# Reading a minibinder's interface with a Ty1/copia-type reverse transcriptase domain protein

The starting design is a 73-residue helical minibinder with no reliably predicted way of sitting on its target, a reverse transcriptase Ty1/copia-type domain-containing protein from Pentapetalae. The target sequence used here may be just one domain of that protein.

Target sequence: MKDVFEMTDLGLMTYFLGMEITQKKNEIFICQKKYAKEILKKFQLDECKIMNTPMNQKEKFSKEDGADKVDEMHFRSLIGCLMYLTPTRPNILFPVSVLSRFMHCASELHLKATKRVVRYIKGTINYGVRYY

Starting design: GLEEAKYYLRLYRRYARNGIRKMRDYKRLLKKHPDDEYLPGKGIGELHNVALHTDEASRLTARVERLERELAQ

Co-folded model of the target and the binder:
Amino acid sequence: MKDVFEMTDLGLMTYFLGMEITQKKNEIFICQKKYAKEILKKFQLDECKIMNTPMNQKEKFSKEDGADKVDEMHFRSLIGCLMYLTPTRPNILFPVSVLSRFMHCASELHLKATKRVVRYIKGTINYGVRYY
Amino acid sequence: GLEEAKYYLRLYRRYARNGIRKMRDYKRLLKKHPDDEYLPGKGIGELHNVALHTDEASRLTARVERLERELAQ
């Protein structure tokens, strides 16, 4: 029942605040596979087609883009979940930060772009950070 | 040399042990303050520091072992 957090053996510590930890002889791997699966299911994107990139590099967003507005709380919830994935996915930090600017005024185009990030996450479900 | 490598090995091991203690403290504090928006990030940041220090200690362990073998010849 006591903490099993040993300095010399992170292998005993396999989970911490949503982070999954795997320690091998010359490697430490930290990921959020279970959390990513929960996000996919929560937003009903667990059956979606994948995307190979999190954002179209040419795409530009504005607050007034002519598209219908979406539920603010739903969009905020999605962005918040994606922000918690950035510790193990530095490559989504910029896309999520751009889209987070629209949390108060999100449109269907902003939601579509944010769901693309989720589709990218599905295609990279095993992604994480390695220390050698 | 060997003494320098041993010094940094002890140092990084201490940093990693202290980091695990801080992770434990942040988890305990989060139980008391479940709505704190900053505590999860502080804990996760310390996990990354522990991983870095543990990795460096592993490299230094290998270096110390090599140097000790060389001196034994």
């Amino acid at each position: 029942m006591k903490d099993v957090f040993e300095m010399t053996d992170l292998g005993l510590m396999t989970y911490f605040l949503g982070m999954e930890i795997t320690q091998k002889k010359n490697e430490i791997f930290i990921c959020q596979k279970k959390y990513a699966k929960e996000i996919l299911k929560k937003f009903q994107l667990d059956e979606c087609k994948i995307m190979n990139t999190p954002m179209n590099q040419k795409e530009k967003f504005s607050k007034e883009d002519g598209a219908d507005k979406v539920d603010e709380m739903h969009f905020r919830s999605l962005i918040g979940c994606l922000m918690y994935l950035t510790p193990t996915r530095p490559n989504i930090l910029f896309p999520v930060s751009v889209l987070s600017r629209f949390m108060h005024c999100a449109s269907e185009l902003h939601l579509k772009a944010t769901k693309r990030v989720v589709r990218y996450i599905k295609g990279t479900i095993n992604y994480g950070v390695r220390y050698y | 040399g060997l003494e320098e490598a041993k010094y940094y090995l002890r140092l990084y091991r201490r940093y990693a042990r202290n980091g695990i203690r801080k992770m434990r403290d942040y988890k305990r504090l989060l139980k008391k303050h479940p709505d704190d928006e900053y505590l999860p990030g502080k804990g996760i940041g310390e996990l990354h520091n522990v991983a870095l220090h543990t990795d460096e200690a592993s490299r230094l362990t290998a270096r110390v072992e090599r140097l000790e073998r060389e001196l034994a010849q």

All structures and binding outcomes here are computer predictions, not measurements. Each mutant is made from the best design so far and ranked against it, and its swaps are carried forward only if it comes out ahead. Swaps are always in the binder, and target residues are labelled as such.

## 1. K27->V and H48->I

With K27->V and H48->I, predicted affinity for the target decreases. Branched hydrophobic side chains replace a charged lysine in helix 1 and a polar histidine in helix 2, removing hydrogen-bonding groups from both. Neither design has a dependable placement, so contacts cannot explain the loss.

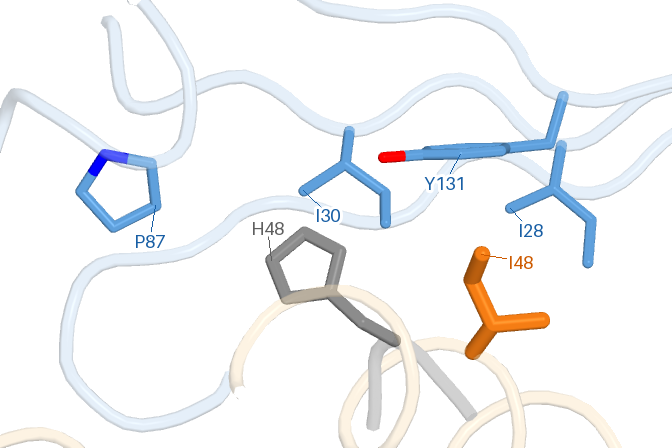
Close-up of H48->I, with the old side chain gray, the new one orange and target I28, I30, P87 and Y131 blue. Dashes in these pictures mark polar contacts in a single prediction; the text follows the consensus of the predictions, so the two can differ.

## 2. M23->L

The bottom line on M23->L is poorer predicted binding. This helix 1 position stays hydrophobic but trades a flexible chain for a shorter, branched one. Shape may therefore matter here, although there is no settled pose in which to check that idea.

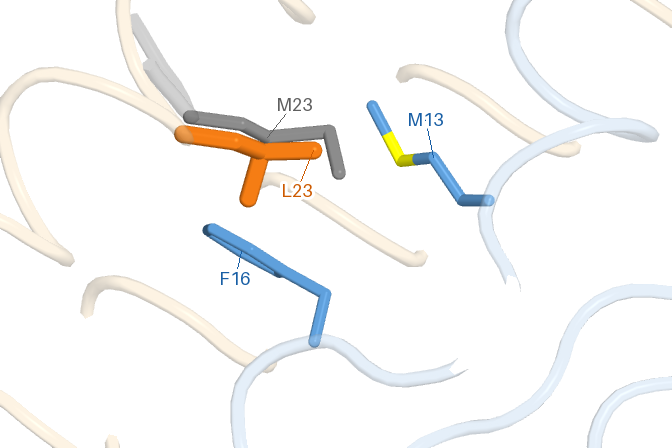
Close-up of M23->L with target M13 and F16.

## 3. R24->P

Given R24->P, the mutant is expected to fall short of the starting design in binding the target. Proline removes a positive charge and lacks the backbone NH that a helix uses for hydrogen bonding. Either effect could be responsible, and the binder's position remains uncertain.

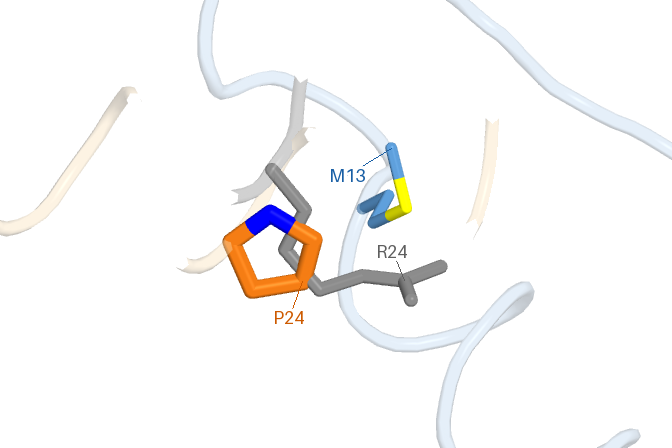
R24->P with target M13, the old binder laid onto the new pose.

## 4. R24->D, G43->F, A51->M and T54->V

What R24->D, G43->F, A51->M and T54->V do to predicted binding is weaken it. The first reverses a charge in helix 1, while the others make helix 2 bulkier or more hydrophobic. With four swaps and no trustworthy contacts, the cause stays open.

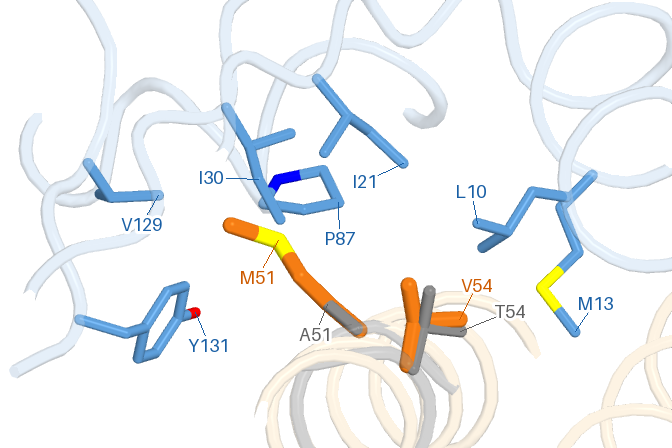
A51->M and T54->V with target residues including L10, I21, I30 and Y131, the old binder laid onto the new pose.

## 5. K27->G, L47->Y, L52->M and R59->A

The modelled affinity of the K27->G, L47->Y, L52->M and R59->A mutant decreases. It loses two positive charges, gains a helix-loosening glycine in helix 1 and reshapes two hydrophobic positions in helix 2. No clear docking arrangement emerges to tell these effects apart.

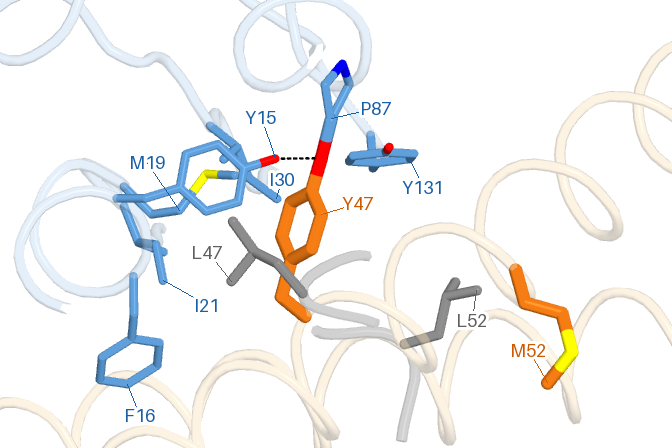
L47->Y and L52->M with target residues including F16, M19, I21, I30 and Y131.

## 6. A16->P and I44->V

For A16->P with I44->V, the bottom line is that predicted binding is about the same. Proline usually strains a helix, whereas valine merely shortens isoleucine by one carbon. A tie between two uncertainly placed binders says little about either swap, and the starting design stays the best design so far.

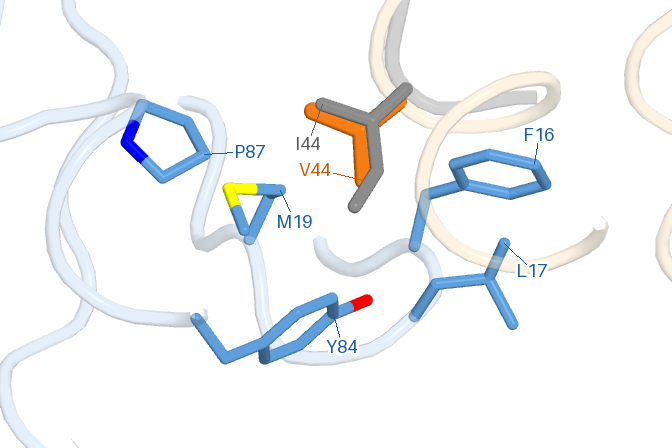
I44->V with target F16, L17, M19, Y84 and P87.

## 7. R24->L, G43->I, H48->M and T54->M

Given R24->L, G43->I, H48->M and T54->M, the mutant is expected to bind less well than the starting design. All four add hydrophobic surface, yet the binder still finds no definite seat. In general, such surface helps only where it fits against a partner.

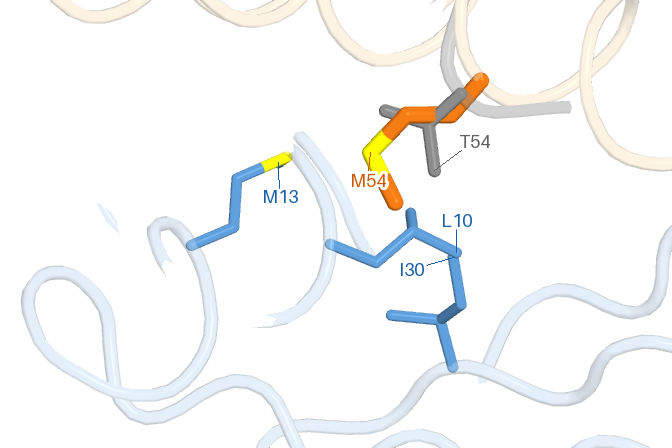
T54->M with target L10, M13 and I30, the old binder laid onto the new pose.

## 8. R24->K and I44->M

What R24->K and I44->M do to computed binding is weaken it. Both are conservative swaps, keeping a positive charge in helix 1 and a hydrophobic residue in helix 2. There are no reliable contacts to account for the drop, and the starting design remains in place.

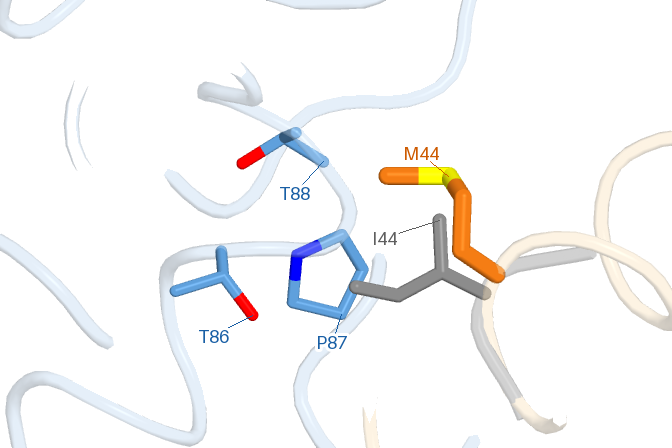
I44->M with target T86, P87 and T88, the old binder laid onto the new pose.

## 9. E56->K and S58->R

With E56->K and S58->R, predicted affinity increases greatly. The binder now adopts a well-defined pose. From helix 2, R58 lies against target K25 and N26 and hydrogen bonds to their backbone, while K56 makes no consistent contact with the target.

Arginine reaches much farther than serine and offers several donors to backbone carbonyls, so it may help anchor the helix. However, the charge reversal at position 56 could act without direct contact, and neither swap is tested alone. Both are carried forward in the best design so far.

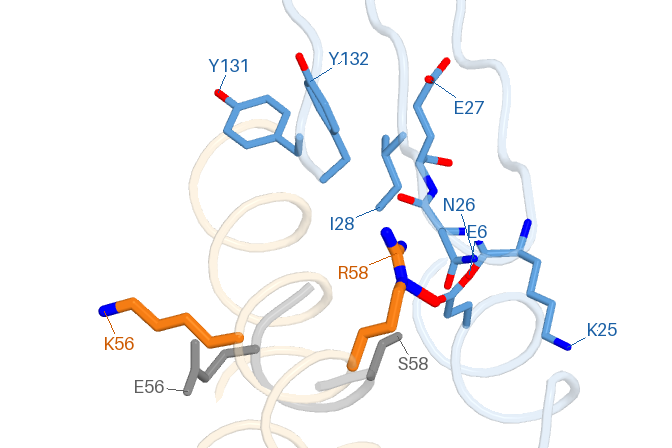
S58->R and E56->K with target residues including K25, N26, Y131 and Y132.

## 10. I44->M

The bottom line on I44->M, this time alone, is far poorer predicted binding. In the best design so far, I44 of helix 2 nestles among target L17, M19, Y84 and P87. With methionine there, the binder can no longer be placed with confidence.

Both residues are hydrophobic, which points to shape as the likely cause. This patch seems to suit a compact side chain that branches near the backbone better than a long, flexible one. I44 stays.

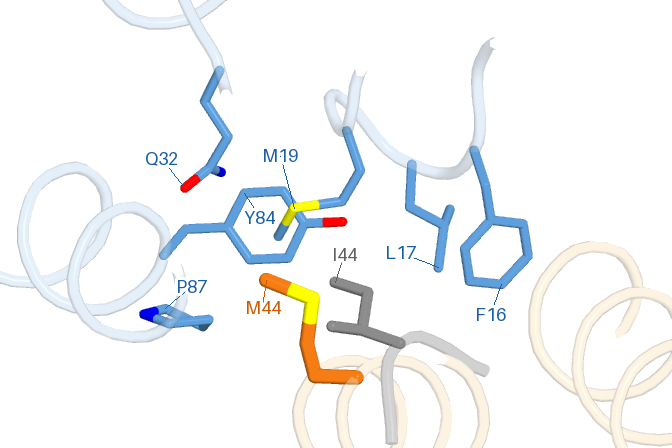
I44->M with target F16, L17, M19, Q32, Y84 and P87.

## 11. P40->R

Given P40->R, the mutant is expected to surpass the best design so far in binding the target. P40, in helix 2, only grazes target L17 and Y84, and R40 only grazes target L17. The main changes lie elsewhere: binder L30 now meets target L17, and binder E37 rests against target Y84 and hydrogen bonds to it. Binder I44 loses its contact with that tyrosine.

The benefit thus looks indirect. Removing proline's backbone constraint may let nearby residues settle against the target. R40 is carried forward.

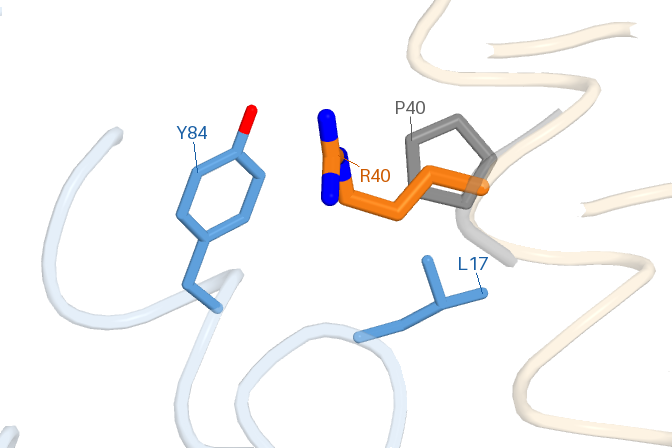
P40->R with target L17 and Y84.

## 12. R24->A and A51->S

What R24->A and A51->S do to predicted binding is weaken it severely. Beforehand, R24 in helix 1 just brushes target F5, while A51 in helix 2 sits against target I28 and Y131. Afterward, the pose is uncertain.

Serine may bring a hydroxyl into a largely nonpolar contact without a hydrogen-bond partner. Losing arginine could matter too, since every earlier mutant that replaces R24 also ranks lower.

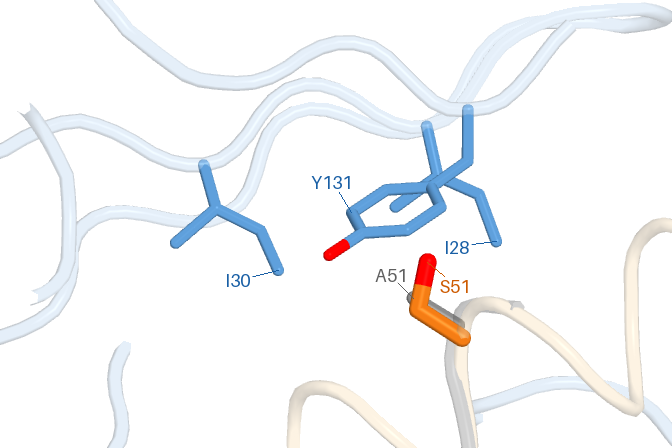
A51->S with target I28, I30 and Y131, the mutant laid onto the earlier design's pose.

## 13. R17->K, R40->D, L47->F and R59->K

The computed affinity of the R17->K, R40->D, L47->F and R59->K mutant decreases sharply, and its placement becomes unreliable. Before the swaps, L47 fits among target F16, M19, I21 and I30, and R59 hydrogen bonds to the backbone of target Y132. R17 and R40 make only glancing contact with target E6 and L17, respectively.

A rigid phenyl ring may crowd the hydrophobic cluster around L47. The charge reversal at position 40 and the two shorter lysines are also possible contributors.

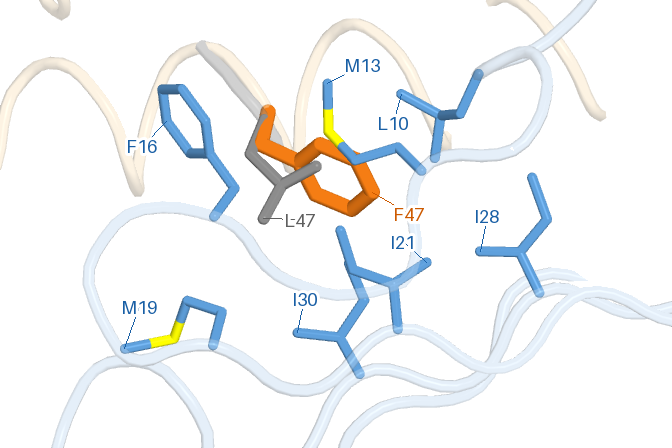
L47->F with target residues including F16, M19, I21 and I30, the mutant laid onto the earlier design's pose.

## 14. K27->F

The bottom line on K27->F is much poorer modelled binding. K27 in helix 1 lies against target F16, whereas the mutant has no dependable pose.

Pairing two aromatic rings can look attractive, but it demands space and a suitable angle. Lysine can bend its hydrocarbon stem along a ring while leaving its charged tip in water. That flexibility may be what this position needs.

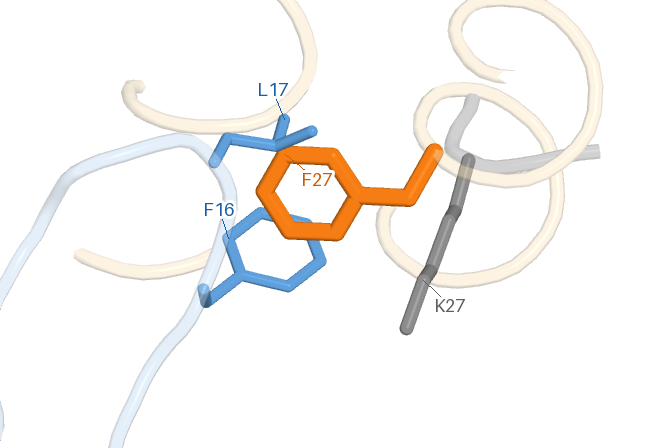
K27->F with target F16 and L17, the mutant laid onto the earlier design's pose.

## 15. L30->F and H48->A

Given L30->F and H48->A, the mutant is expected to fall far short of the best design so far in binding, and it loses its defined pose. Before the swaps, L30 in helix 1 touches target L17. H48 in helix 2 presses against target I30, V129 and Y131, and hydrogen bonds to target Y131 and the backbone of target P87.

Alanine can replace neither the surface of the histidine ring nor its hydrogen bonds. That is a plausible cause, though extra bulk at binder position 30 may share the blame.

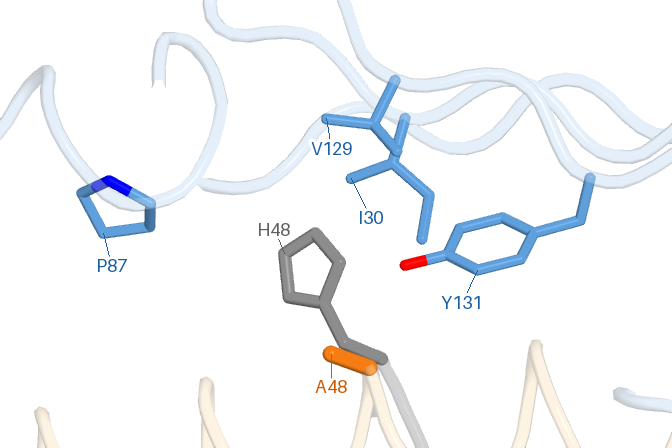
H48->A with target I30, P87, V129 and Y131, the mutant laid onto the earlier design's pose.

## 16. E37->P and G43->A

What E37->P and G43->A do to predicted binding is weaken it. Both lie in helix 2. Proline gives up the packing and hydrogen bond between E37 and target Y84, and makes no lasting contact of its own. Where G43 skims target F16 and L17, A43 makes fuller contact with target F16.

Farther along, binder A51 loses touch with target I28, and binder R58 loses its hydrogen bond to target N26. The helix may shift a little, and the added methyl group apparently does not repay the losses.

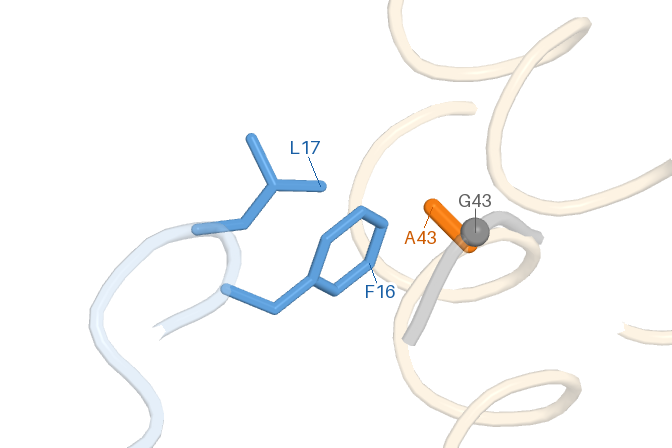
G43->A with target F16 and L17.

## 17. E37->P, I44->E, H48->R and T54->M

With E37->P, I44->E, H48->R and T54->M, predicted affinity decreases steeply, and no convincing pose remains. All four original residues engage the target from helix 2. E37 meets target Y84, I44 meets target L17, M19 and P87, H48 bridges target P87 and Y131, and T54 meets target D9 and I28.

Burying glutamate's charge in a hydrophobic patch is probably costly, and arginine is unlikely to reproduce histidine's geometry. The individual costs cannot be separated.

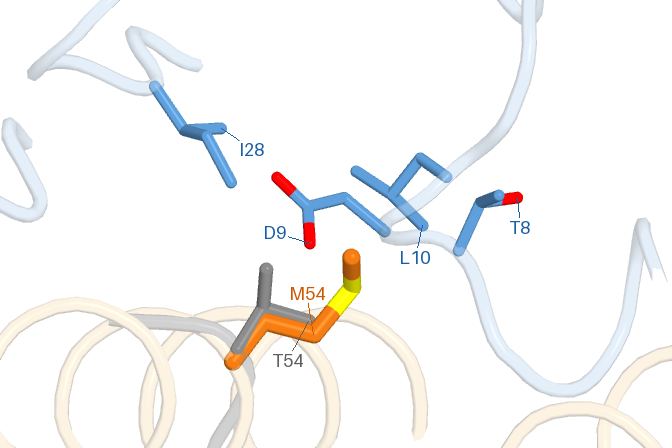
T54->M with target T8, D9, L10 and I28, the mutant laid onto the earlier design's pose.

## 18. I20->M, I44->V, L52->F and D55->A

The bottom line on I20->M, I44->V, L52->F and D55->A is greatly improved predicted binding. In helix 1, I20 contacts target F5 and D9, whereas M20 lies along the target loop at M7, D9 and L10. In helix 2, V44 keeps target L17, M19 and P87 and adds target Y84. F52 retains the contact with target Y131, and A55 those with target Y131 and Y132.

Elsewhere, binder R17 now rests against target T8 and forms a backbone-to-backbone hydrogen bond with it, and binder K56 hydrogen bonds to the backbone of target Y132. In exchange, H48 loses target V129, A51 loses target I28, and R58 loses its hydrogen bond to target N26.

Flexible methionine may follow the loop more closely, while valine preserves compact branching. Phenylalanine offers the neighboring tyrosine a broader surface, and alanine avoids holding a charge against aromatic rings. These are inferences, and the gain belongs to the set. All four swaps are carried forward.

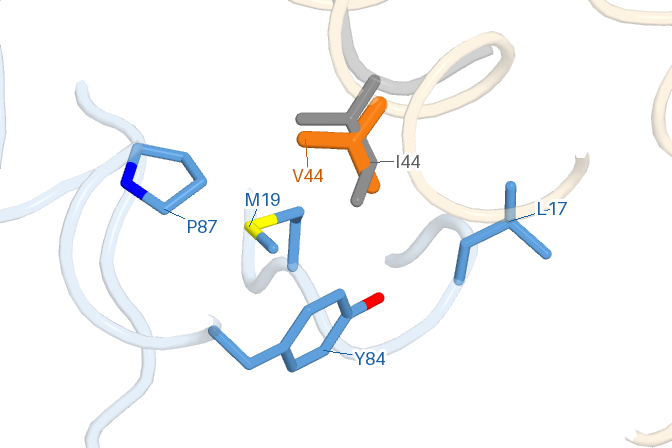
I44->V with target L17, M19, Y84 and P87.

## 19. T54->Y and R59->L

Given T54->Y and R59->L, the mutant is expected to fall short of the best design so far in binding. In helix 2, Y54 keeps threonine's contacts with target D9 and I28, and also touches target T8 and hydrogen bonds to its backbone. L59 does not sustain the contact that R59 makes with target Y132.

Binder A51 regains target I28, and R58 gains a hydrogen bond to the backbone of target K24. However, R17 loses both its packing and its backbone hydrogen bond with target T8, and M20 loses target M7. The large tyrosine may reach the loop at the expense of helix 1, although losing R59 could also explain the decline. Neither swap is kept.

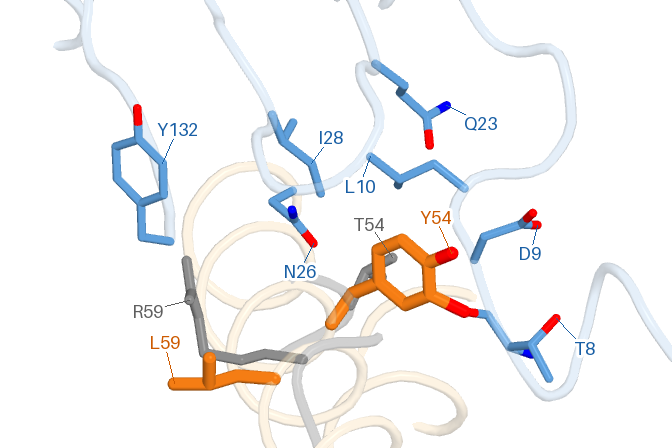
T54->Y and R59->L with target residues including T8, D9, I28 and Y132.

## The final design

The overall best is mutant 18, which is predicted to bind far better than the start and has a confidently modelled interface. It carries I20->M, P40->R, I44->V, L52->F, D55->A, E56->K and S58->R.

Final design: GLEEAKYYLRLYRRYARNGMRKMRDYKRLLKKHPDDEYLRGKGVGELHNVAFHTAKARRLTARVERLERELAQ

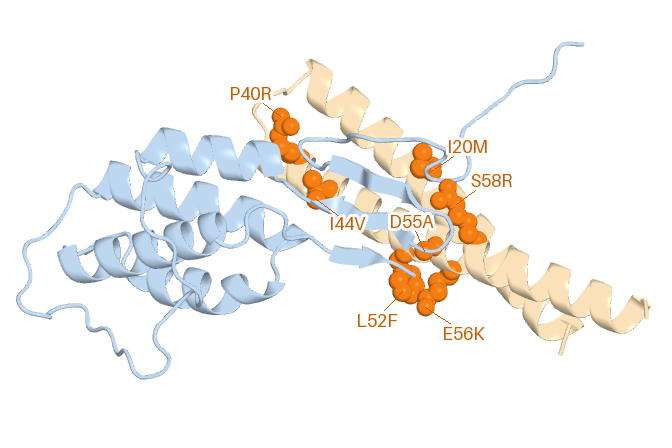
The whole final complex, with the target pale blue, the binder pale orange and the side chains that differ from the start shown as orange spheres.

## What this target wants from a binder

The predictions favor a closely fitted, mostly hydrophobic face on helix 2. Position 44 suits a compact branched residue, valine or isoleucine, against target L17, M19 and P87. L47 fills the cluster of target F16, M19, I21 and I30, and H48 combines packing with a hydrogen bond to target Y131. Small A51 and A55 and aromatic F52 also gather around that tyrosine, while the modestly sized T54 meets target D9 and I28.

Around this face, the favored design uses long, positively charged side chains. R40 lies against target Y84, K56 and R59 engage target Y132, and R58 now hydrogen bonds to target Q23 and the backbone of target G11. Helix 1 covers the target's loops, largely with flexible residues: M20 at target M7, D9 and L10, M23 at target M13 and F16, K27 at target F16, and L30 at target L17. R17 and R24 add hydrogen bonds to the backbone of target T8 and M7, respectively.

The clearest things to avoid, each shown by a single swap, are methionine at binder position 44, phenylalanine at 27, leucine at 23 and proline at 24 or 40. Combined swaps argue more tentatively against a charge at 44, aromatic rings at 47, larger residues at 43 and 51, and replacing H48, T54 or R59. Overall, the predictions favor side chains that match the local shape over those that simply add hydrophobic bulk.